Client: The target is a MORN repeat variant from Flavobacterium.

Target sequence: MNFSKFLFVIIIINLLGCKSKTNQIKDHQREGKWVSIDTLDYIYITKGKYHKGIEVGTWRHYYNQKMIKKEKYHKGSSYIKYYYPNGKIIKRGHTKSDSNEIEDHWYYYGKWYFYNEKGKLDSIKTYKKESVTDSVKAPQ

Starting binder sequence: MPRELTLAELAAAIVVADAKRRRRPGEPPPPFDSDEEFVAYAEANGYPDPDELRRAWEELRRRR

A model of the two together, with the target as the first chain:
Amino acid sequence: MNFSKFLFVIIIINLLGCKSKTNQIKDHQREGKWVSIDTLDYIYITKGKYHKGIEVGTWRHYYNQKMIKKEKYHKGSSYIKYYYPNGKIIKRGHTKSDSNEIEDHWYYYGKWYFYNEKGKLDSIKTYKKESVTDSVKAPQ
Amino acid sequence: MPRELTLAELAAAIVVADAKRRRRPGEPPPPFDSDEEFVAYAEANGYPDPDELRRAWEELRRRR
């Protein structure tokens, strides 16, 4: 086999593999960069990445170009922050996921911190899969 | 000129966007034809405050 022909094939394959696309489906699953746009009287944009139909990395949600939700995914869980349009935090906490090939299911778990529009901590709720198990008003 | 969403309306918009994003290929669209369907979907997907979400959905639906 000629080494020159082998190197030529490798170069061509590498060049083709450098192209990136958004909103792709691979093996009936979402894969790679993903952008969703919903419009009504406002523009809602969601951006992130999928790997084999599962959200990975950081996901950002924008309302009229203001980030109102940020999610950081790690192996079946995520850390989420919600924001008022003025940039102050609404609430933050973790989720767990029981997603499988048939359904996508996630739920709040552990302590969630809720803030008022002035940015002060207002309450803490503790979640388990079934329901809220504890709720405590923050110290004033 | 577009009106700012209330917090309740924004929460409902987030649920709708999440439902669309998390729908698997080949699944039917989430059934948001009634407040009951919306609340049921939100509860099943980890949104634990159904009365707040029902009110928010009703407000969003009235803008259609």
């Amino acid at each position: 086999m000629n080494f020159s022909k082998f190197l030529f094939v490798i170069i061509i394959i590498n060049l083709l593999g450098c192209k990136s696309k958004t909103n792709q489906i691979k093996d009936h699953q979402r894969e790679g960069k993903w952008v969703s746009i919903d419009t009504l009287d406002y523009i809602y944009i969601t951006k992130g990445k999928y790997h084999k139909g599962i959200e990975v990395g950081t996901w950002r949600h924008y309302y009229n170009q203001k980030m109102i939700k940020k999610e950081k995914y790690h192996k079946g869980s995520s850390y989420i922050k919600y924001y008022y349009p003025n940039g102050k935090i609404i609430k933050r906490g973790h989720t767990k996921s029981d997603s499988n090939e048939i359904e996508d299911h996630w739920y709040y778990y552990g302590k969630w911190y809720f803030y008022n529009e002035k940015g002060k901590l207002d309450s803490i709720k503790t979640y388990k899969k079934e329901s809220v198990t504890d709720s405590v008003k923050a110290p004033q | 000129m577009p009106r700012e969403l209330t917090l309740a309306e924004l929460a409902a918009a987030i649920v709708v966007a999440d439902a669309k994003r998390r729908r698997r290929p080949g699944e039917p669209p989430p059934p948001f034809d009634s407040d009951e369907e919306f609340v049921a979907y939100a509860e099943a997907n980890g949104y634990p405050d159904p009365d707040e979400l029902r009110r928010a959905w009703e407000e969003l639906r009235r803008r259609r």

Consultant: All the structures and binding outcomes here are computed predictions, not measurements.

Client: In the first trial, where does the binder variant R21L+R22D+E27L land relative to the starting design?

Consultant: Below it in predicted binding. Binder R21 originally forms salt bridges with target E55 and E71, R22 rests against target D104 and W106, and E27 grazes target I102. The variant has no reliable placement. Losing two positive charges beside an acidic surface is a plausible cause, but no mutation is isolated. The start remains the working design.

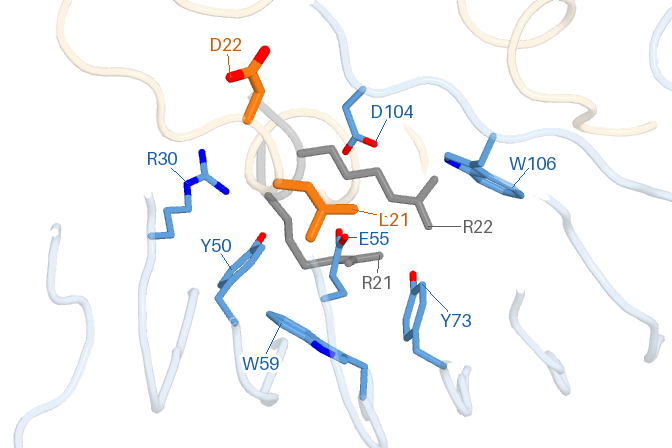
R21L and R22D overlaid on the earlier pose near target E55, D104 and W106, with old side chains gray, new ones orange and target residues blue. Dashes in these pictures mark polar contacts in a single prediction; a bond that most other predictions lack is treated as absent in the text.

Client: Could D49Y cost the binder some of its grip?

Consultant: No, the predicted grip stays about the same. Loop residue D49 gives up a salt bridge with target K125, and the tyrosine only brushes target D122. That bridge seems dispensable, but the mutation is not adopted.

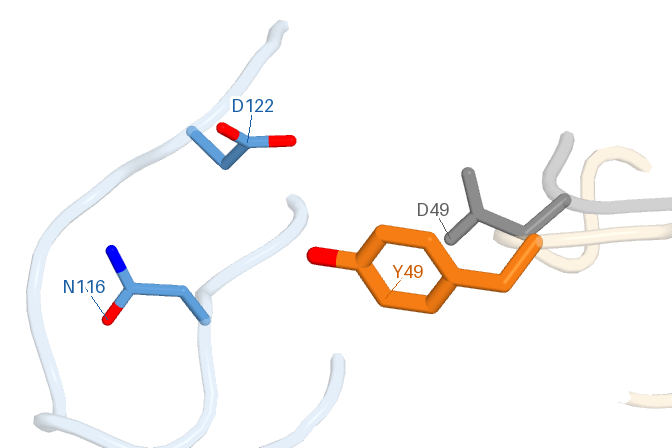
D49Y near target N116 and D122, with the old binder overlaid on the new pose.

Client: Is A13S+R22F expected to keep, gain or lose binding?

Consultant: It is expected to lose binding, so it is dropped. In the binder's first helix, A13 lies against target Y42, and R22 against target D104 and W106. Serine adds polarity and phenylalanine removes a charge, but without a trustworthy pose for the variant, the cause stays open.

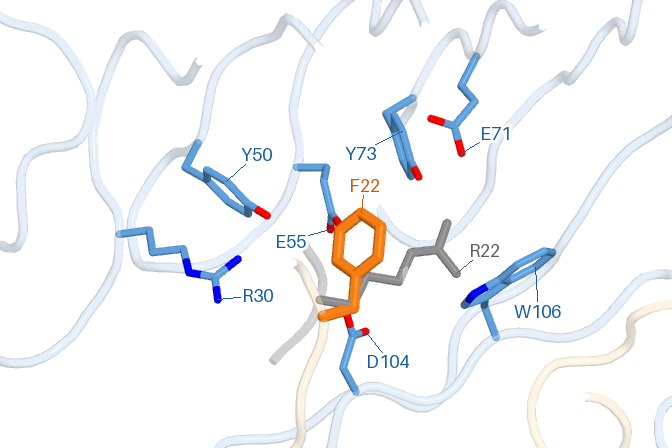
R22F overlaid on the earlier pose near target E55, Y73, D104 and W106.

Client: Would R3K+D18A be a gain or a loss?

Consultant: A predicted loss, leaving the working design unchanged. Binder R3 hardly reaches target Y63, whereas D18, in the first helix, forms a salt bridge with target K69. Removing that charge pair is the likelier cause, though the variant's placement is too uncertain to show new contacts.

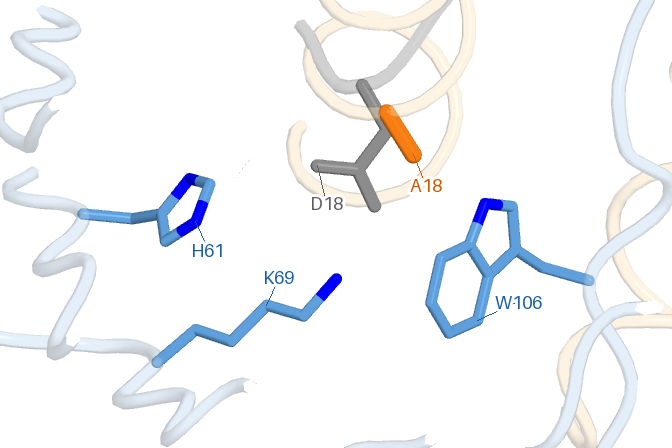
D18A near target H61, K69 and W106.

Client: Where does E4K+L5S stand relative to the working design?

Consultant: About level in the predictions, and it is not kept. In the binder's opening loop, E4 skims target Y63, while L5 nestles against target Y42 and Y63. Neither replacement holds a steady contact. Binder A13 gains packing against target Y44 and Y63, which may compensate.

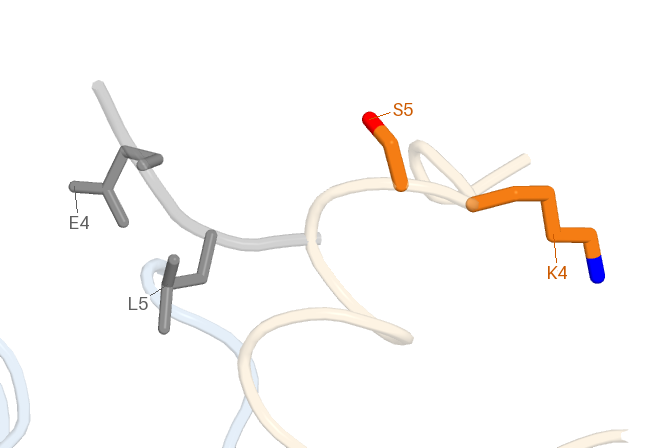
L5S and E4K, with the old binder overlaid on the new pose.

Client: Should I prioritize G46A when choosing which binders to make?

Consultant: Yes, predicted binding rises. Binder loop residue G46 shares a backbone hydrogen bond with target W106; alanine instead sits against target Y108. Its added methyl group probably gives that aromatic ring a small nonpolar surface to meet. G46A joins the working design.

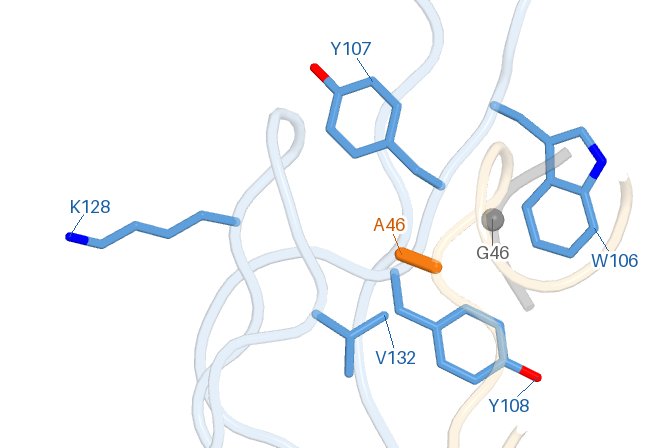
G46A beside target W106, Y107 and Y108.

Client: Where does A44R+N45H land relative to that design?

Consultant: Far above it in predicted binding. At the end of the binder's second helix, A44 has no stable contact and N45 only grazes target residues 106 to 108. R44 now lies against target H105 with a backbone hydrogen bond. H45 packs and hydrogen-bonds with target W106 and pairs its backbone with that of target Y108. The helix end appears to fasten onto this stretch. The mutations share the credit, and both carry forward.

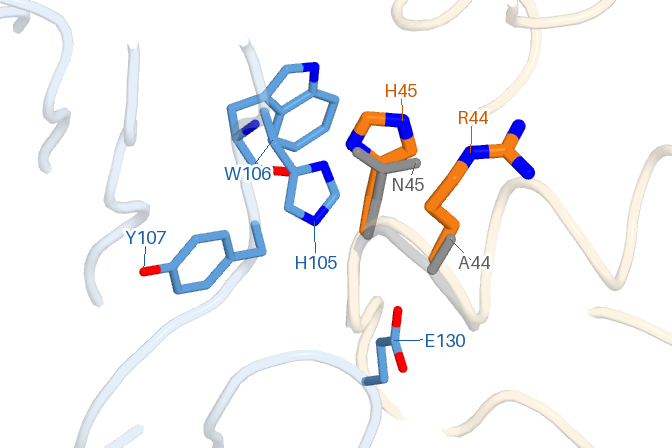
N45H and A44R near target H105, W106, Y107 and E130.

Client: Could R22K+D35L+E43R loosen the grip?

Consultant: No, the modelled grip tightens, and all three are kept. Binder R22, by now hydrogen-bonded to target Y73 and W106, becomes a lysine with only glancing contacts. In the second helix, position 35 has no steady partner before or after, and 43 stays marginal. The pose shifts, bringing binder L7 against target I90 and binder A13 against target Y44 and Y63, while other contacts vanish. The contacts do not clearly explain this gain.

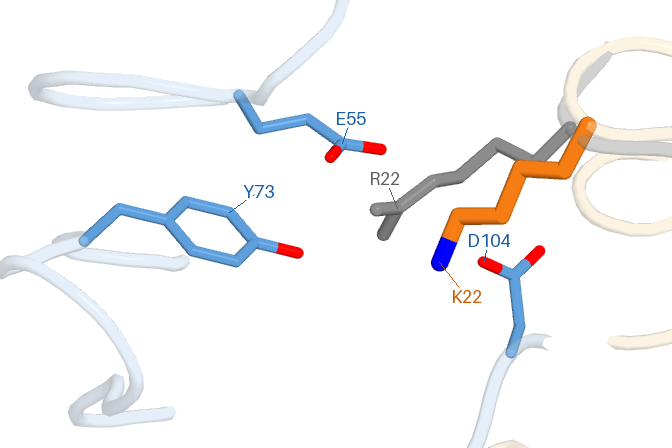
R22K near target E55, Y73 and D104, with the old binder overlaid on the new pose.

Client: Is A17H+R44Y likely to keep, gain or lose binding?

Consultant: It is predicted to lose binding and is set aside. Binder A17 touches target Y44; histidine also reaches target D38 and Y42. Tyrosine at binder position 44 hydrogen-bonds to target E103 and H105 but lacks the arginine's backbone bond to target W106. The pose moves, and binder L7 and R21 lose some packing, so the new contacts may come at the expense of the wider fit.

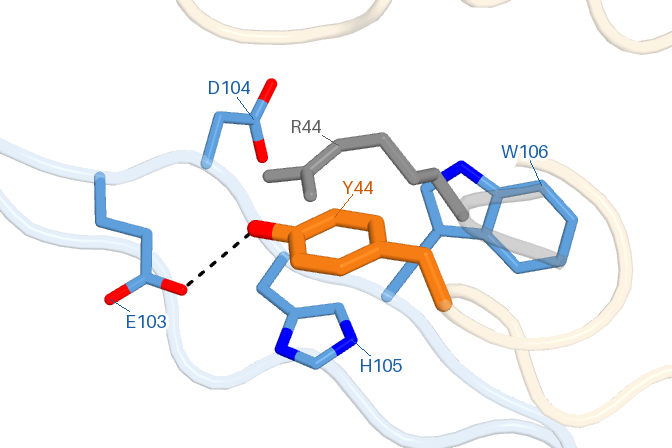
R44Y beside target E103, D104, H105 and W106.

Client: Would L10I+I14L be a gain or a loss?

Consultant: A predicted gain. In the binder's first helix, position 10 keeps target I68 and adds P85. Position 14 keeps target I68 and Y82 while trading Y44 for K69. Both side chains retain their size and hydrophobic character, so the altered branching probably fits this patch better. The pair enters the working design.

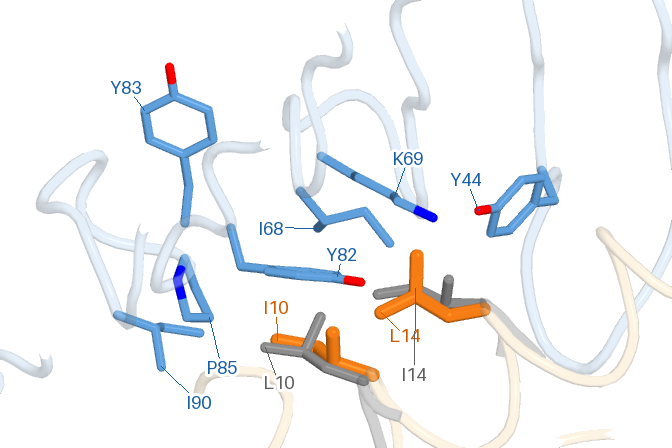
I14L and L10I among target Y44, I68, K69, Y82 and P85.

Client: Where does A17L+R44I stand against the updated design?

Consultant: Far behind in the predictions, so it is discarded. Binder L17 adds target D38 to the alanine's contact with target Y44. Binder I44, however, loses the arginine's packing against target E103 and its hydrogen bonds to the D104 and W106 backbones, and the pose shifts. Lost anchoring at 44, extra bulk at 17, or both could be responsible.

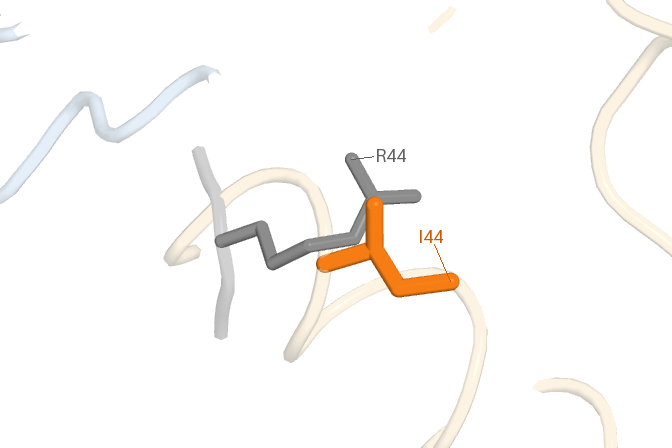
R44I, with the old binder overlaid on the new pose.

Client: Should I prioritize L5F+I10F?

Consultant: No, predicted binding falls sharply, and neither is kept. Both binder positions retain their partners, with F5 adding target N64 and P85, and F10 adding target Y63 and Y84. Meanwhile, binder L7 loses target Y84. Two rings may crowd a patch that suits smaller side chains: touching more residues need not mean fitting better.

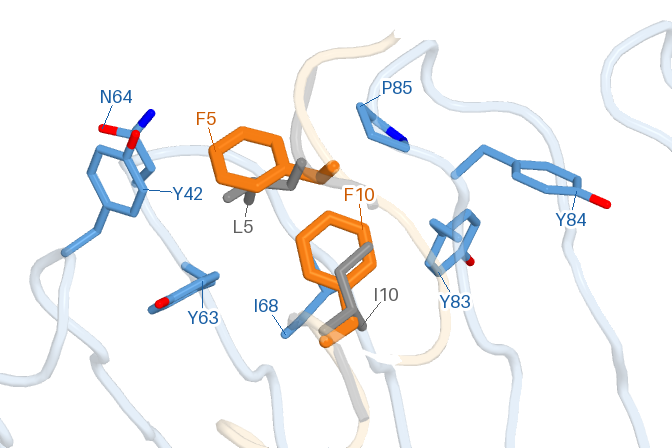
I10F and L5F among target Y42, Y63, I68, Y84 and P85.

Client: Where does L5S+R44Y+R63K land?

Consultant: Far below the working design in predicted binding, so it is rejected. Binder S5 loses target Y42 but hydrogen-bonds to target N64, and binder K63 preserves the salt bridge to target D41. Binder Y44 keeps the backbone bond to target W106 but loses the bond to D104. Since L5S is tolerated in an earlier background, losing R44 is the leading suspect, though unproven.

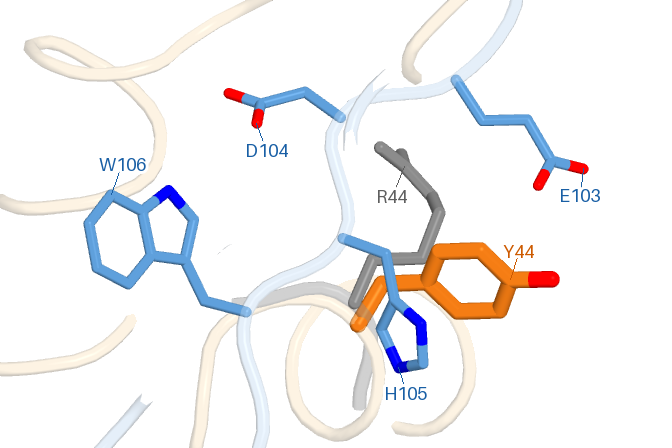
R44Y near target E103, D104, H105 and W106.

Client: Could L5Y+R63F cost some grip?

Consultant: Yes, the modelled grip loosens greatly, and the working design stands. Binder Y5 leaves target Y42, meets N64 and P85, and hydrogen-bonds to the backbone of target Y63. In the binder's third helix, F63 lies against target L40 and D41 but cannot form the arginine's salt bridge. Either the ring at 5 or the change at 63 could contribute.

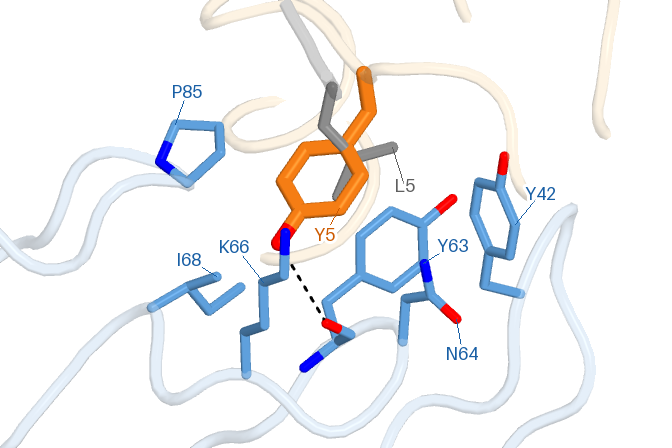
L5Y near target Y42, Y63, N64 and P85.

Client: Should I expect I10L+K22R+A46G to keep, gain or lose binding?

Consultant: Expect a large loss, so these reversions are not adopted. Binder L10 still meets target I68 and P85, and R22 gains a salt bridge to target E55 and a hydrogen bond to Y73. Binder G46 keeps its backbone bond but loses alanine's packing against target W106, Y107 and Y108. Given the gain from G46A alone, the missing methyl probably explains part of the drop.

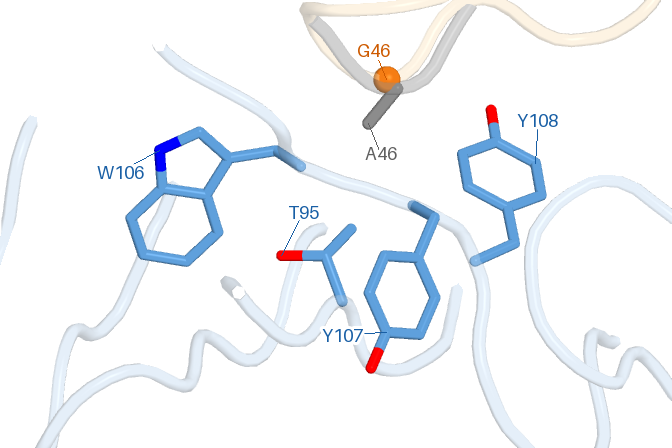
A46G beside target T95, W106, Y107 and Y108.

Client: Would R44H+P48F be a gain or a loss?

Consultant: A large predicted loss, and neither carries forward. Binder H44 merely brushes target W106 and Y108, without the arginine's hydrogen bonds. Loop residue P48 rests on target Y108, whereas F48 finds no lasting contact. Binder D18 also loses its bridge to target K69, suggesting that the disturbance spreads.

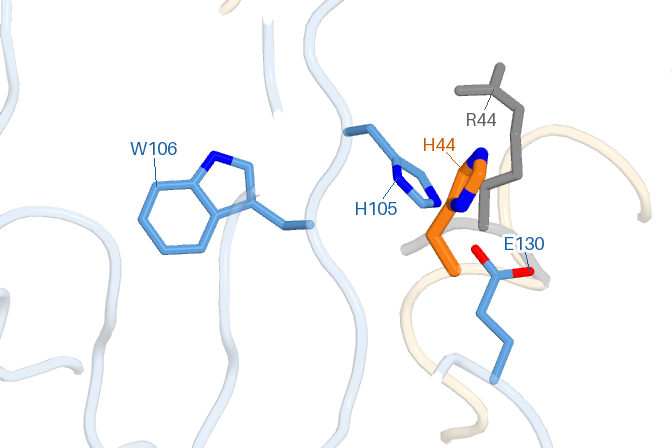
R44H near target H105, W106 and E130, with the old binder overlaid on the new pose.

Client: Where does P48E alone stand relative to the working design?

Consultant: Far behind in predicted binding, so proline stays. Glutamate still lies against target Y108 and even hydrogen-bonds to its backbone, so the contacts do not explain the loss. Proline's rigid ring may hold the binder's loop in a useful shape, which neither glutamate nor phenylalanine would reproduce.

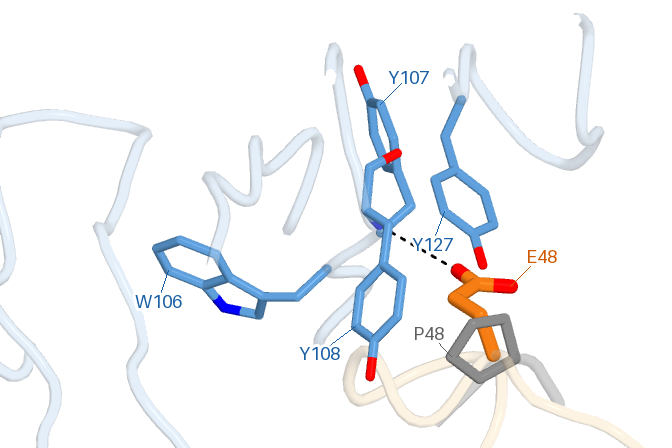
P48E near target W106, Y107, Y108 and Y127.

Client: Should I prioritize R63Y?

Consultant: There is no particular reason to; predicted binding is about unchanged, and arginine stays. The tyrosine loses the packing and salt bridge with target D41, but neighboring binder R64 takes over the bridge, which may offset the loss. This tolerance hints that L5Y is the costlier half of L5Y+R63F.

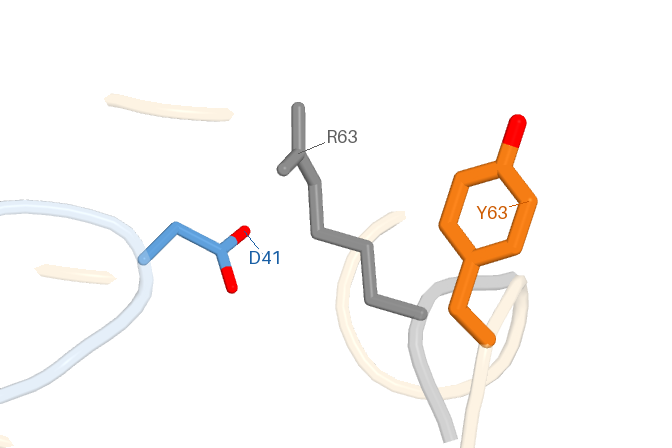
R63Y near target D41.

Client: Which design comes out best overall?

Consultant: The one carrying L10I+I14L+R22K+D35L+E43R+A44R+N45H+G46A. It is predicted to bind far better than the start, with a confidently modelled interface.

Final sequence: MPRELTLAEIAAALVVADAKRKRRPGEPPPPFDSLEEFVAYARRHAYPDPDELRRAWEELRRRR

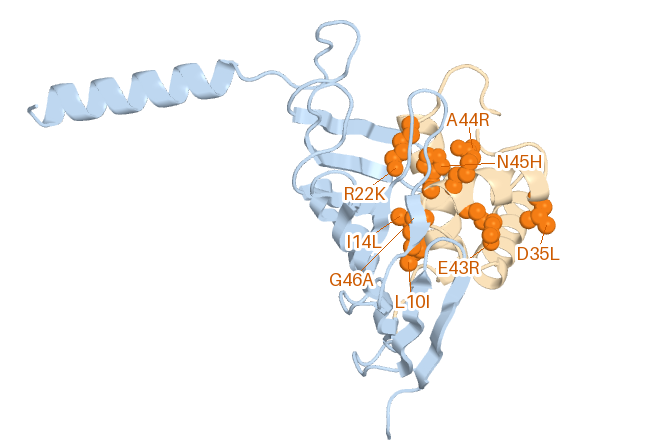
The whole final complex, with the target pale blue, the binder pale orange and side chains that differ from the start as orange spheres.

Client: What does this target want from a binder?

Consultant: Along the first helix, the predictions favor medium-sized aliphatic side chains: binder L7, I10 and L14 cover target I68, Y82, Y84, P85 and I90. Small binder residues A13 and A17 sit against target Y44. Complementary charges follow, pairing binder D18 with target K69, binder R21 with target E55, and binder loop residue R24 with target D104, although no trial isolates these.

Against target residues 103 to 108, the predictions favor binder R44 and H45 together, with the arginine hydrogen-bonding to the target backbone, then alanine at 46 and proline at 48 beside target Y108. Those last two have the clearest support, from single mutations. Binder positions 49 and 63 each tolerate tyrosine.

The predictions disfavor glutamate at binder position 48. On evidence from combined mutations only, they also disfavor replacing R44, putting aromatic rings at 5 or 10, enlarging A17, and removing the native charges at 18, 21 or 22. Overall, they favor a close fit and matched charges over bulkier side chains that simply reach more of the target.